Design review: a minibinder against a GCN5 family acetyltransferase

The target is a GCN5 family acetyltransferase from Gammaproteobacteria.

Target sequence: MSSADLPALYDIYTDKEVVNNNRYLPDIKREEFDSMFNDSQLNFVAVESDGELLGHLAINSTPKPRLKHSASFGIAVAKTSRGKGVGRFLMEYLLSYCDEQLNLTRLELEVHANNVAALALYKSFGFEVEGTKRKAVLVEDDLIDIVIMSRVQT

Starting binder sequence: MMYLINLFPNGEINIISKDGRVSGRLPPGPDPENAKLEISNNAEKAGLKGPIKRVVTVKLSPSMSPSEILRKLIQAIEEELEKVLSQ

This is the structural model for those sequences.
């Protein structure tokens, strides 16, 4: 049995709409999913009072000294929770946590170019486009561009 | 109400209400039938004098789904907050 007896996170990351807008693949095996929960990753889950899983925030840092000022992150919102402000809630927490606990200068992310809602959300929090990986990922027979964004504090 | 939950690889669970008024911590521990949930409030955000800390025993089992576990933990937190607000 895997060490993760919390399959609801697995369900979030195997939802096709979540996977299509996130870096995680739909065919990820349970053992591989569990291995992503390590010391270099912080994981936060948004839930409703009744225990319903609404979304997930992962913050990834690296121990490399030349990269210690930066981190990447990922946000996934459950299909049934769209429109409830979960993405904004997770972004607000992310920025507060990174500013107050981690003292990061740079936050970065990758997002599918066709994820208009996520692009708008990130821009509203001060993220700016740094570039585009052209035809970087295959999603259901379509090659999708990946947009690279960052928020840098001066 | 939304809660933000931090899931650690060692089994520790931290729970924070969206408004920051109450939090819970489940330390890593071997006994799910006698899980010791540490509950705290932020007295200033809750309109109370001074912070209040409680430890509540919650019965968990290996057969519970993650949603059932989280619901029980959140329910215990909300019940303790209700007791504090009614004082």
């Amino acid at each position: 049995m895997s060490s993760a007896d919390l399959p609801a996170l697995y369900d979030i990351y195997t939802d096709k709409e979540v996977v299509n807008n996130n870096r995680y693949l739909p065919d990820i095996k349970r053992e591989e999913f569990d291995s992503m929960f390590n010391d270099s990753q912080l994981n936060f889950v948004a839930v409703e009072s009744d225990g319903e899983l609404l979304g997930h925030l992962a913050i990834n840092s690296t121990p490399k000294p030349r990269l210690k000022h930066s981190a990447s992150f990922g946000i996934a919102v459950a299909k049934t929770s769209r429109g409830k402000g979960v993405g904004r809630f997770l972004m607000e927490y992310l920025l507060s946590y990174c500013d107050e606990q981690l003292n990061l200068t740079r936050l970065e992310l990758e997002v599918h170019a066709n994820n208009v809602a996520a692009l708008a959300l990130y821009k509203s929090f001060g993220f700016e486009v740094e570039g585009t990986k052209r035809k970087a990922v295959l999603v259901e027979d379509d090659l999708i561009d990946i947009v690279i964004m960052s928020r840098v504090q001066t | 109400m939304m809660y933000l939950i931090n899931l650690f690889p060692n089994g520790e669970i931290n729970i924070i209400s969206k408004d920051g008024r109450v939090s819970g911590r489940l330390p890593p521990g071997p006994d799910p039938e006698n899980a010791k949930l540490e509950i705290s409030n932020n007295a200033e955000k809750a309109g109370l004098k001074g912070p209040i800390k409680r430890v509540v025993t919650v019965k968990l089992s290996p057969s519970m789904s993650p949603s059932e576990i989280l619901r029980k933990l959140i329910q215990a937190i909300e019940e303790e907050l209700e007791k504090v607000l009614s004082q």

Every structure here is modeled, and every binding outcome is predicted from the modeled interface rather than measured.

1. N6Q is computed to be favorable relative to the starting design, the first reference. Binder Asn6, in the first strand, lies against target Phe44, and glutamine keeps that contact. Its extra methylene may cover the aromatic ring better, although no new partner appears. This variant becomes the reference.

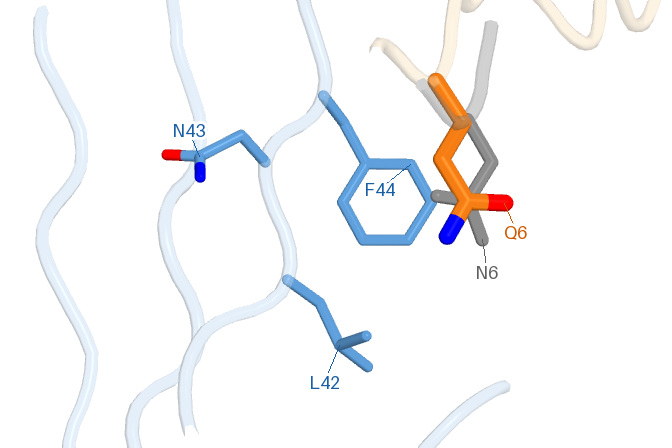
N6Q, with the old side chain in gray, the new one in orange, and target Leu42, Asn43 and Phe44 in blue. Here and below, any dashes link polar atoms that lie close in one sampled model; the discussion ignores those that don't recur across predictions.

2. E12D leaves predicted binding essentially unchanged. Position 12 sits in the binder's second strand, where neither glutamate nor the shorter aspartate makes lasting contact with the target. The reference keeps Glu12.

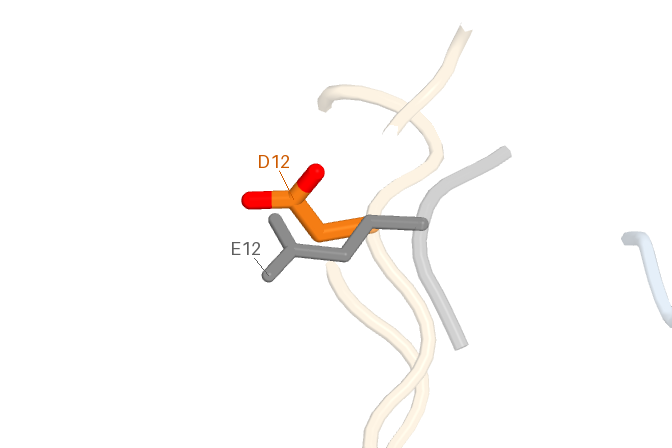
E12D, with no target residue near enough to be drawn.

3. P9E+K18Y is expected to be a weaker binder than the reference. Binder Pro9, in a loop, rests against target Phe37, whereas glutamate puts a negative charge near target Asp39. In another binder loop, Tyr18 meets target Phe89 as Lys18 does, and the binder shifts on the target. Charge repulsion is a plausible cause, but its effect cannot be separated from that of the tyrosine. Neither mutation is kept.

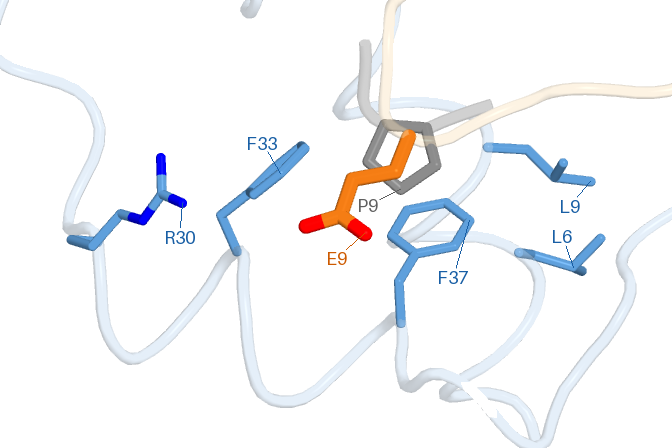
P9E, shown with target Leu6, Leu9, Arg30, Phe33 and Phe37.

4. I5W+K18D is computed to be strongly unfavorable. In the reference, Ile5 of the binder's first strand pairs its backbone with target Val45 and leans on target Val47, while binder Lys18 contacts target Phe89. The variant cannot be placed reliably on the target, so its contacts are unknown. Tryptophan's double ring may disturb the strand pairing, or a short, charged aspartate may suit Phe89 poorly. Both mutations are dropped.

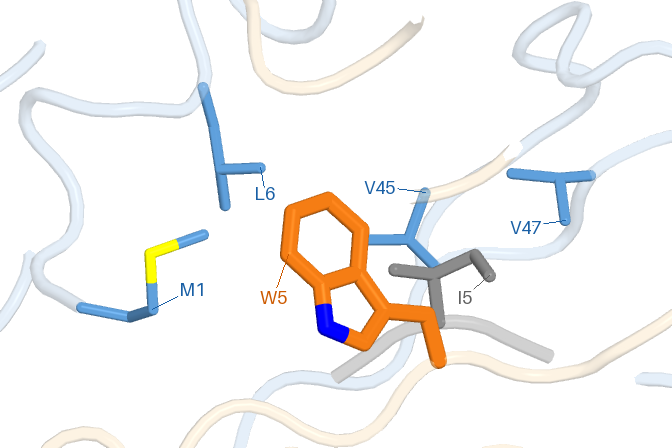
I5W, shown with target Met1, Leu6, Val45 and Val47.

5. P32L+R71N is computed to be neutral. Binder loop position 32 has no persistent partner with either residue, and in the binder's first helix Asn71 touches target Asp50 as arginine does. Binder Gln75 gains a hydrogen bond to the backbone of target Ser49, while binder Leu7 loses contact with target Leu9. These changes may offset each other, and the reference stands.

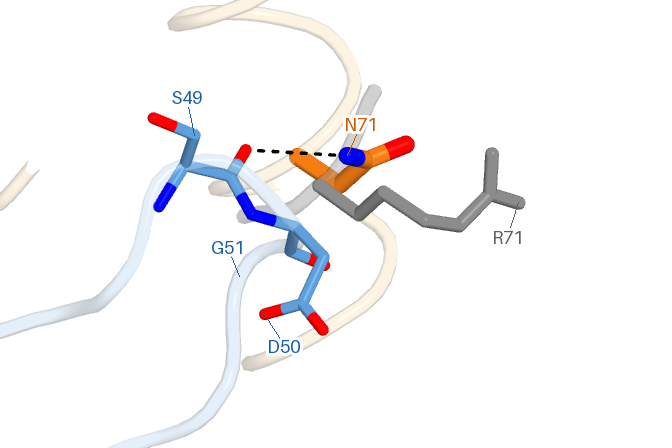
R71N, shown with target Ser49, Asp50 and Gly51.

6. With M2I, expected binding stays about the same. Binder Met2, in the first strand, lies on a hydrophobic patch formed by target Leu54, Val86 and Phe89. The shorter, branched isoleucine no longer reaches Val86 but retains Leu54 and Phe89, which appears sufficient. Met2 stays.

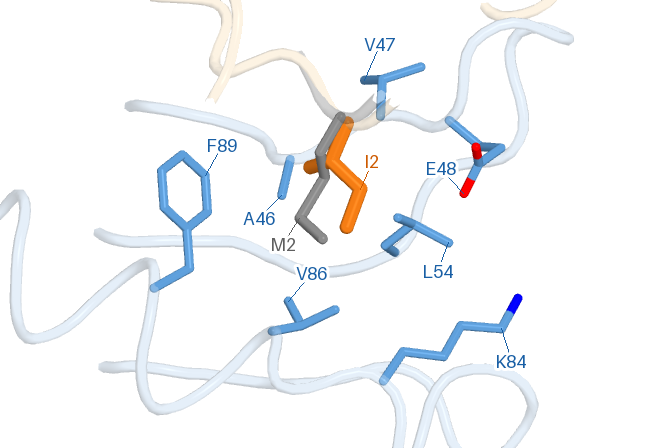
M2I, with nearby target residues including Leu54, Val86 and Phe89.

7. L4I+I5V is expected to be a stronger binder. In the binder's first strand, Leu4 contacts target Phe44, Ala46, Phe89 and Tyr93, and isoleucine keeps the aromatic partners while giving up Ala46. Binder Val5 preserves both the backbone pairing with target Val45 and the contact with target Val47. The binder shifts, bringing its Leu70 onto target Val47 and taking its Leu7 off target Leu9. Compact, beta-branched residues suit strands and may seat this one better, but neither mutation can be credited alone. Both enter the reference.

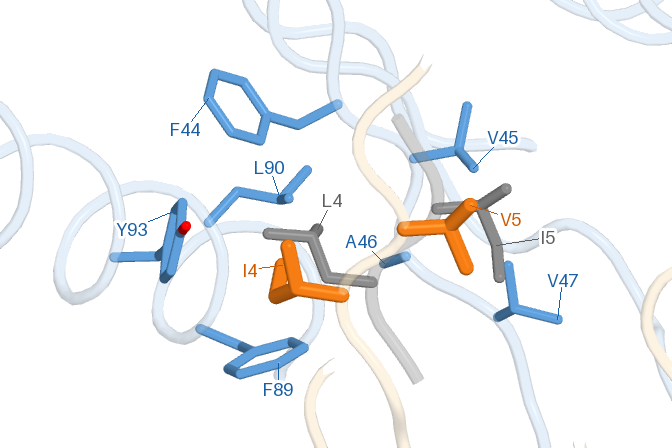
L4I+I5V, with target residues including Phe44, Val45, Val47, Phe89 and Tyr93.

8. V5F+R71Y makes no appreciable difference to computed binding. Binder Phe5 maintains the backbone pairing and adds side-chain contact with target Val45 to that with Val47. Binder Tyr71 reaches target Ser49 as well as Asp50. As the binder moves, its Ile4 picks up target Ala46, but its Glu78 loses a hydrogen bond to target Ser49. The added packing may only compensate for that loss, and neither mutation is retained.

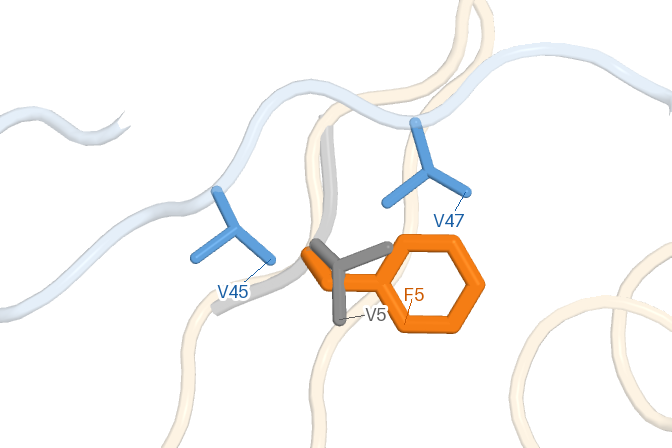
V5F, shown with target Val45 and Val47.

9. I4L+K18V is computed to be unfavorable. Binder Leu4 touches target Phe44, Phe89 and Tyr93 just as isoleucine does, and binder Val18 takes over lysine's contact with Phe89. The binder's placement changes, but the unchanged partners do not explain the result. Losing beta branching at position 4 or lysine's long chain at position 18 could each matter. The reference keeps Ile4 and Lys18.

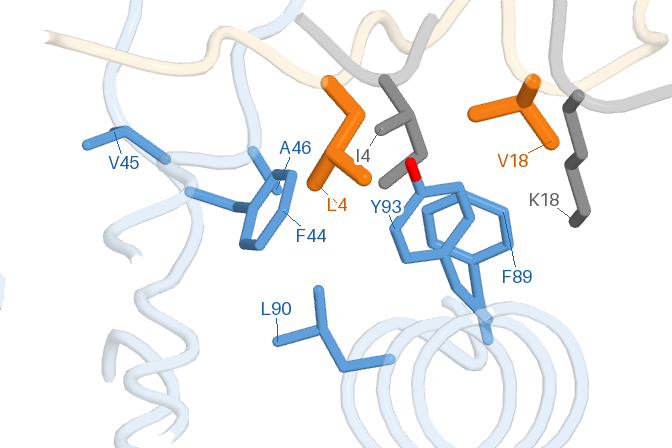
I4L+K18V, with target residues including Phe44, Phe89 and Tyr93.

10. M1K+V5F is expected to bind about as well as the reference. The binder's first residue hydrogen bonds to target Glu48 and Ser49 through its backbone, which lysine can do as readily as methionine. Binder Phe5 again adds side-chain contact with target Val45. In the shifted complex, binder Ile4 reaches target Ala46, and binder Leu7 and Pro66 reach target Leu6, but the hydrogen bond from binder Glu78 to target Ser49 is again lost. Neither mutation is carried forward.

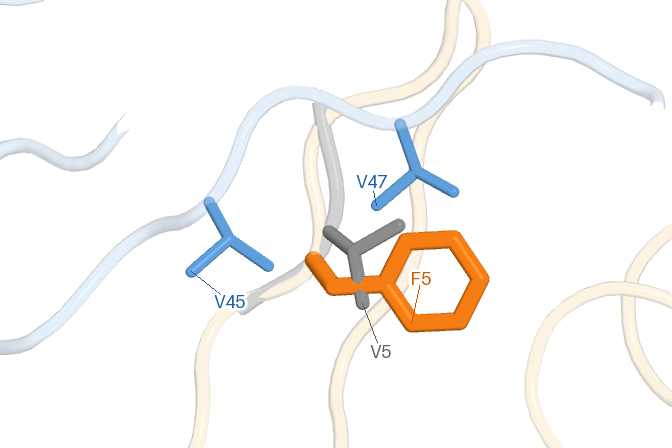
The V5F mutation of this variant, beside target Val45 and Val47.

11. For I4V+G11R, the computed effect is neutral. Binder Val4 is smaller than isoleucine but still beta-branched, and still meets target Phe44, Phe89 and Tyr93. In the binder's second strand, Gly11 has no stable partner, while arginine extends to target Met1 and Ser2. Chain ends are often mobile, so these contacts may be worth little. The reference is unchanged.

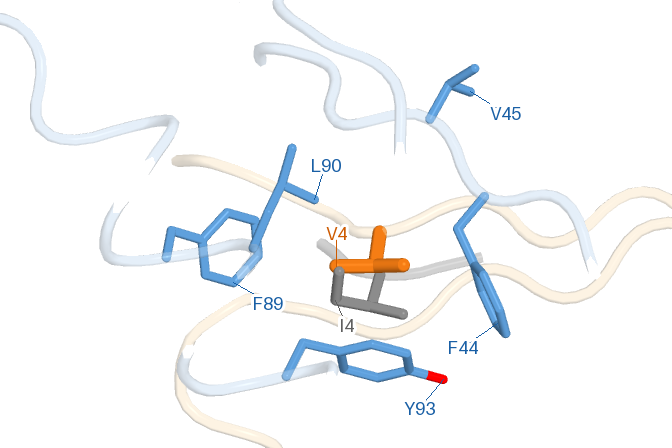
I4V, shown with target Phe44, Val45, Phe89, Leu90 and Tyr93.

12. I16L+P66L is computed to be favorable. Binder Ile16, in the second strand, only grazes target Tyr93, and leucine there has no regular partner. In the binder's first helix, Pro66 makes no sustained contact in the reference, whereas Leu66 settles against target Asp5 and Leu53. Binder Leu7 also gains target Asp5 and binder Pro9 gains target Asp39, while binder Val5 leaves target Val47. New nonpolar contact with Leu53 is a plausible explanation, though neither mutation is tested alone. Both join the reference.

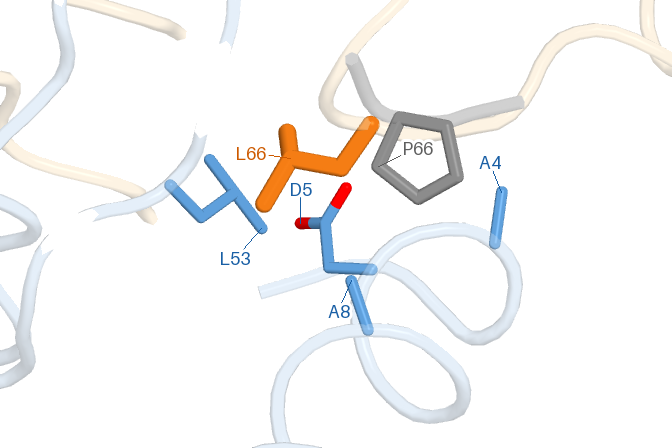
P66L, shown with target Ala4, Asp5, Ala8 and Leu53.

13. L7E+K18N is expected to give a weaker binder. Leu7, in the binder's first strand, contacts target Met1, Asp5 and Val45 and pairs its backbone with target Asn43. Glutamate merely brushes Asn43, and neighboring binder Phe8 loses its backbone hydrogen bond to target Met1. Binder Asn18 retains lysine's contact with target Phe89. A carboxylate on this partly nonpolar, partly acidic surface probably loosens the end of the strand, although K18N may contribute. Both mutations are discarded.

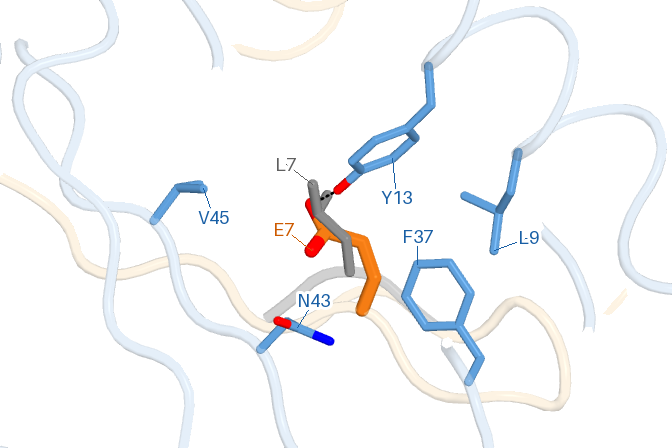
L7E, with the old binder overlaid on the new pose, alongside target Leu9, Tyr13, Phe37, Asn43 and Val45.

14. M2R has little effect on predicted binding. Like methionine, binder Arg2 lies along target Leu54 and Phe89, and it adds a salt bridge with target Glu48 and a hydrogen bond to the backbone of target Lys84. Binder Leu66 gains target Ala8, while the backbone of binder Met1 loses its hydrogen bond to Glu48. That loss and the cost of stripping water from a charge may cancel the gains. Met2 remains.

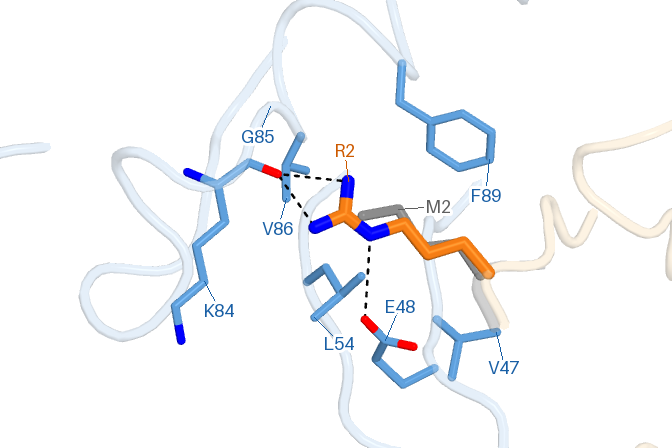
M2R, with target residues including Glu48, Leu54, Lys84 and Phe89.

15. Q6Y+M64Y is computed to be on a par with the reference. Binder Tyr6 keeps glutamine's contact with target Phe44 and also reaches target Tyr97, while binder loop position 64 has no consistent partner before or after. The extra aromatic contact brings no evident benefit in this pair, and neither mutation is adopted.

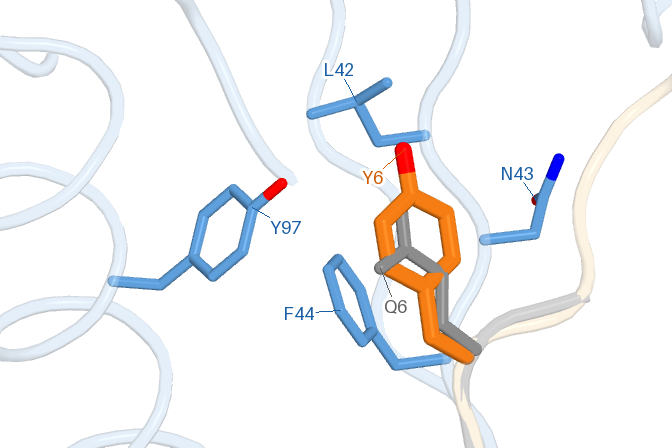
Q6Y, shown with target Leu42, Asn43, Phe44 and Tyr97.

The best-ranked design is variant 12, which carries L4I+I5V+N6Q+I16L+P66L and is expected to be a much stronger binder than the start, with a confidently modeled interface.

Final binder sequence: MMYIVQLFPNGEINILSKDGRVSGRLPPGPDPENAKLEISNNAEKAGLKGPIKRVVTVKLSPSMSLSEILRKLIQAIEEELEKVLSQ

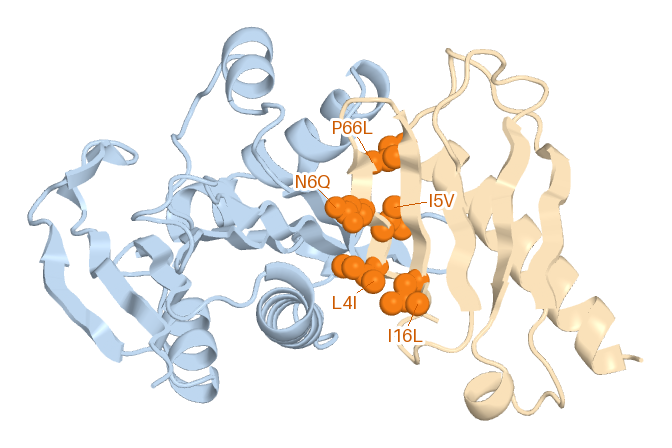
The final complex, with the target in pale blue, the binder in pale orange and the side chains that differ from the start as orange spheres.

The predictions favor a binder whose first strand pairs with the target's, joining the backbones of binder Met1, Tyr3, Val5 and Leu7 to target Ser49, Val47, Val45 and Asn43, respectively. Along that strand they favor isoleucine at position 4, facing target Phe44, Phe89 and Tyr93, together with valine at 5, though valine at 4 and phenylalanine at 5 appear tolerated. Binder position 6 does better against Phe44 with glutamine than with asparagine, and also accommodates tyrosine. Binder position 2 accepts methionine, isoleucine or arginine, each offering nonpolar surface to target Leu54 and Phe89.

In the favored design, the binder's helix supports this strand with Leu66 against target Asp5 and Leu53, Leu70 against target Val47, and Glu78 hydrogen bonded to target Ser49. Binder Lys18 is best left beside target Phe89, since every variant replacing it is computed to be unfavorable, although each also carries another mutation. With the same caveat, the predictions argue against tryptophan at binder position 5 and against glutamate at binder positions 7 and 9, which lie near target Asp5 and Asp39.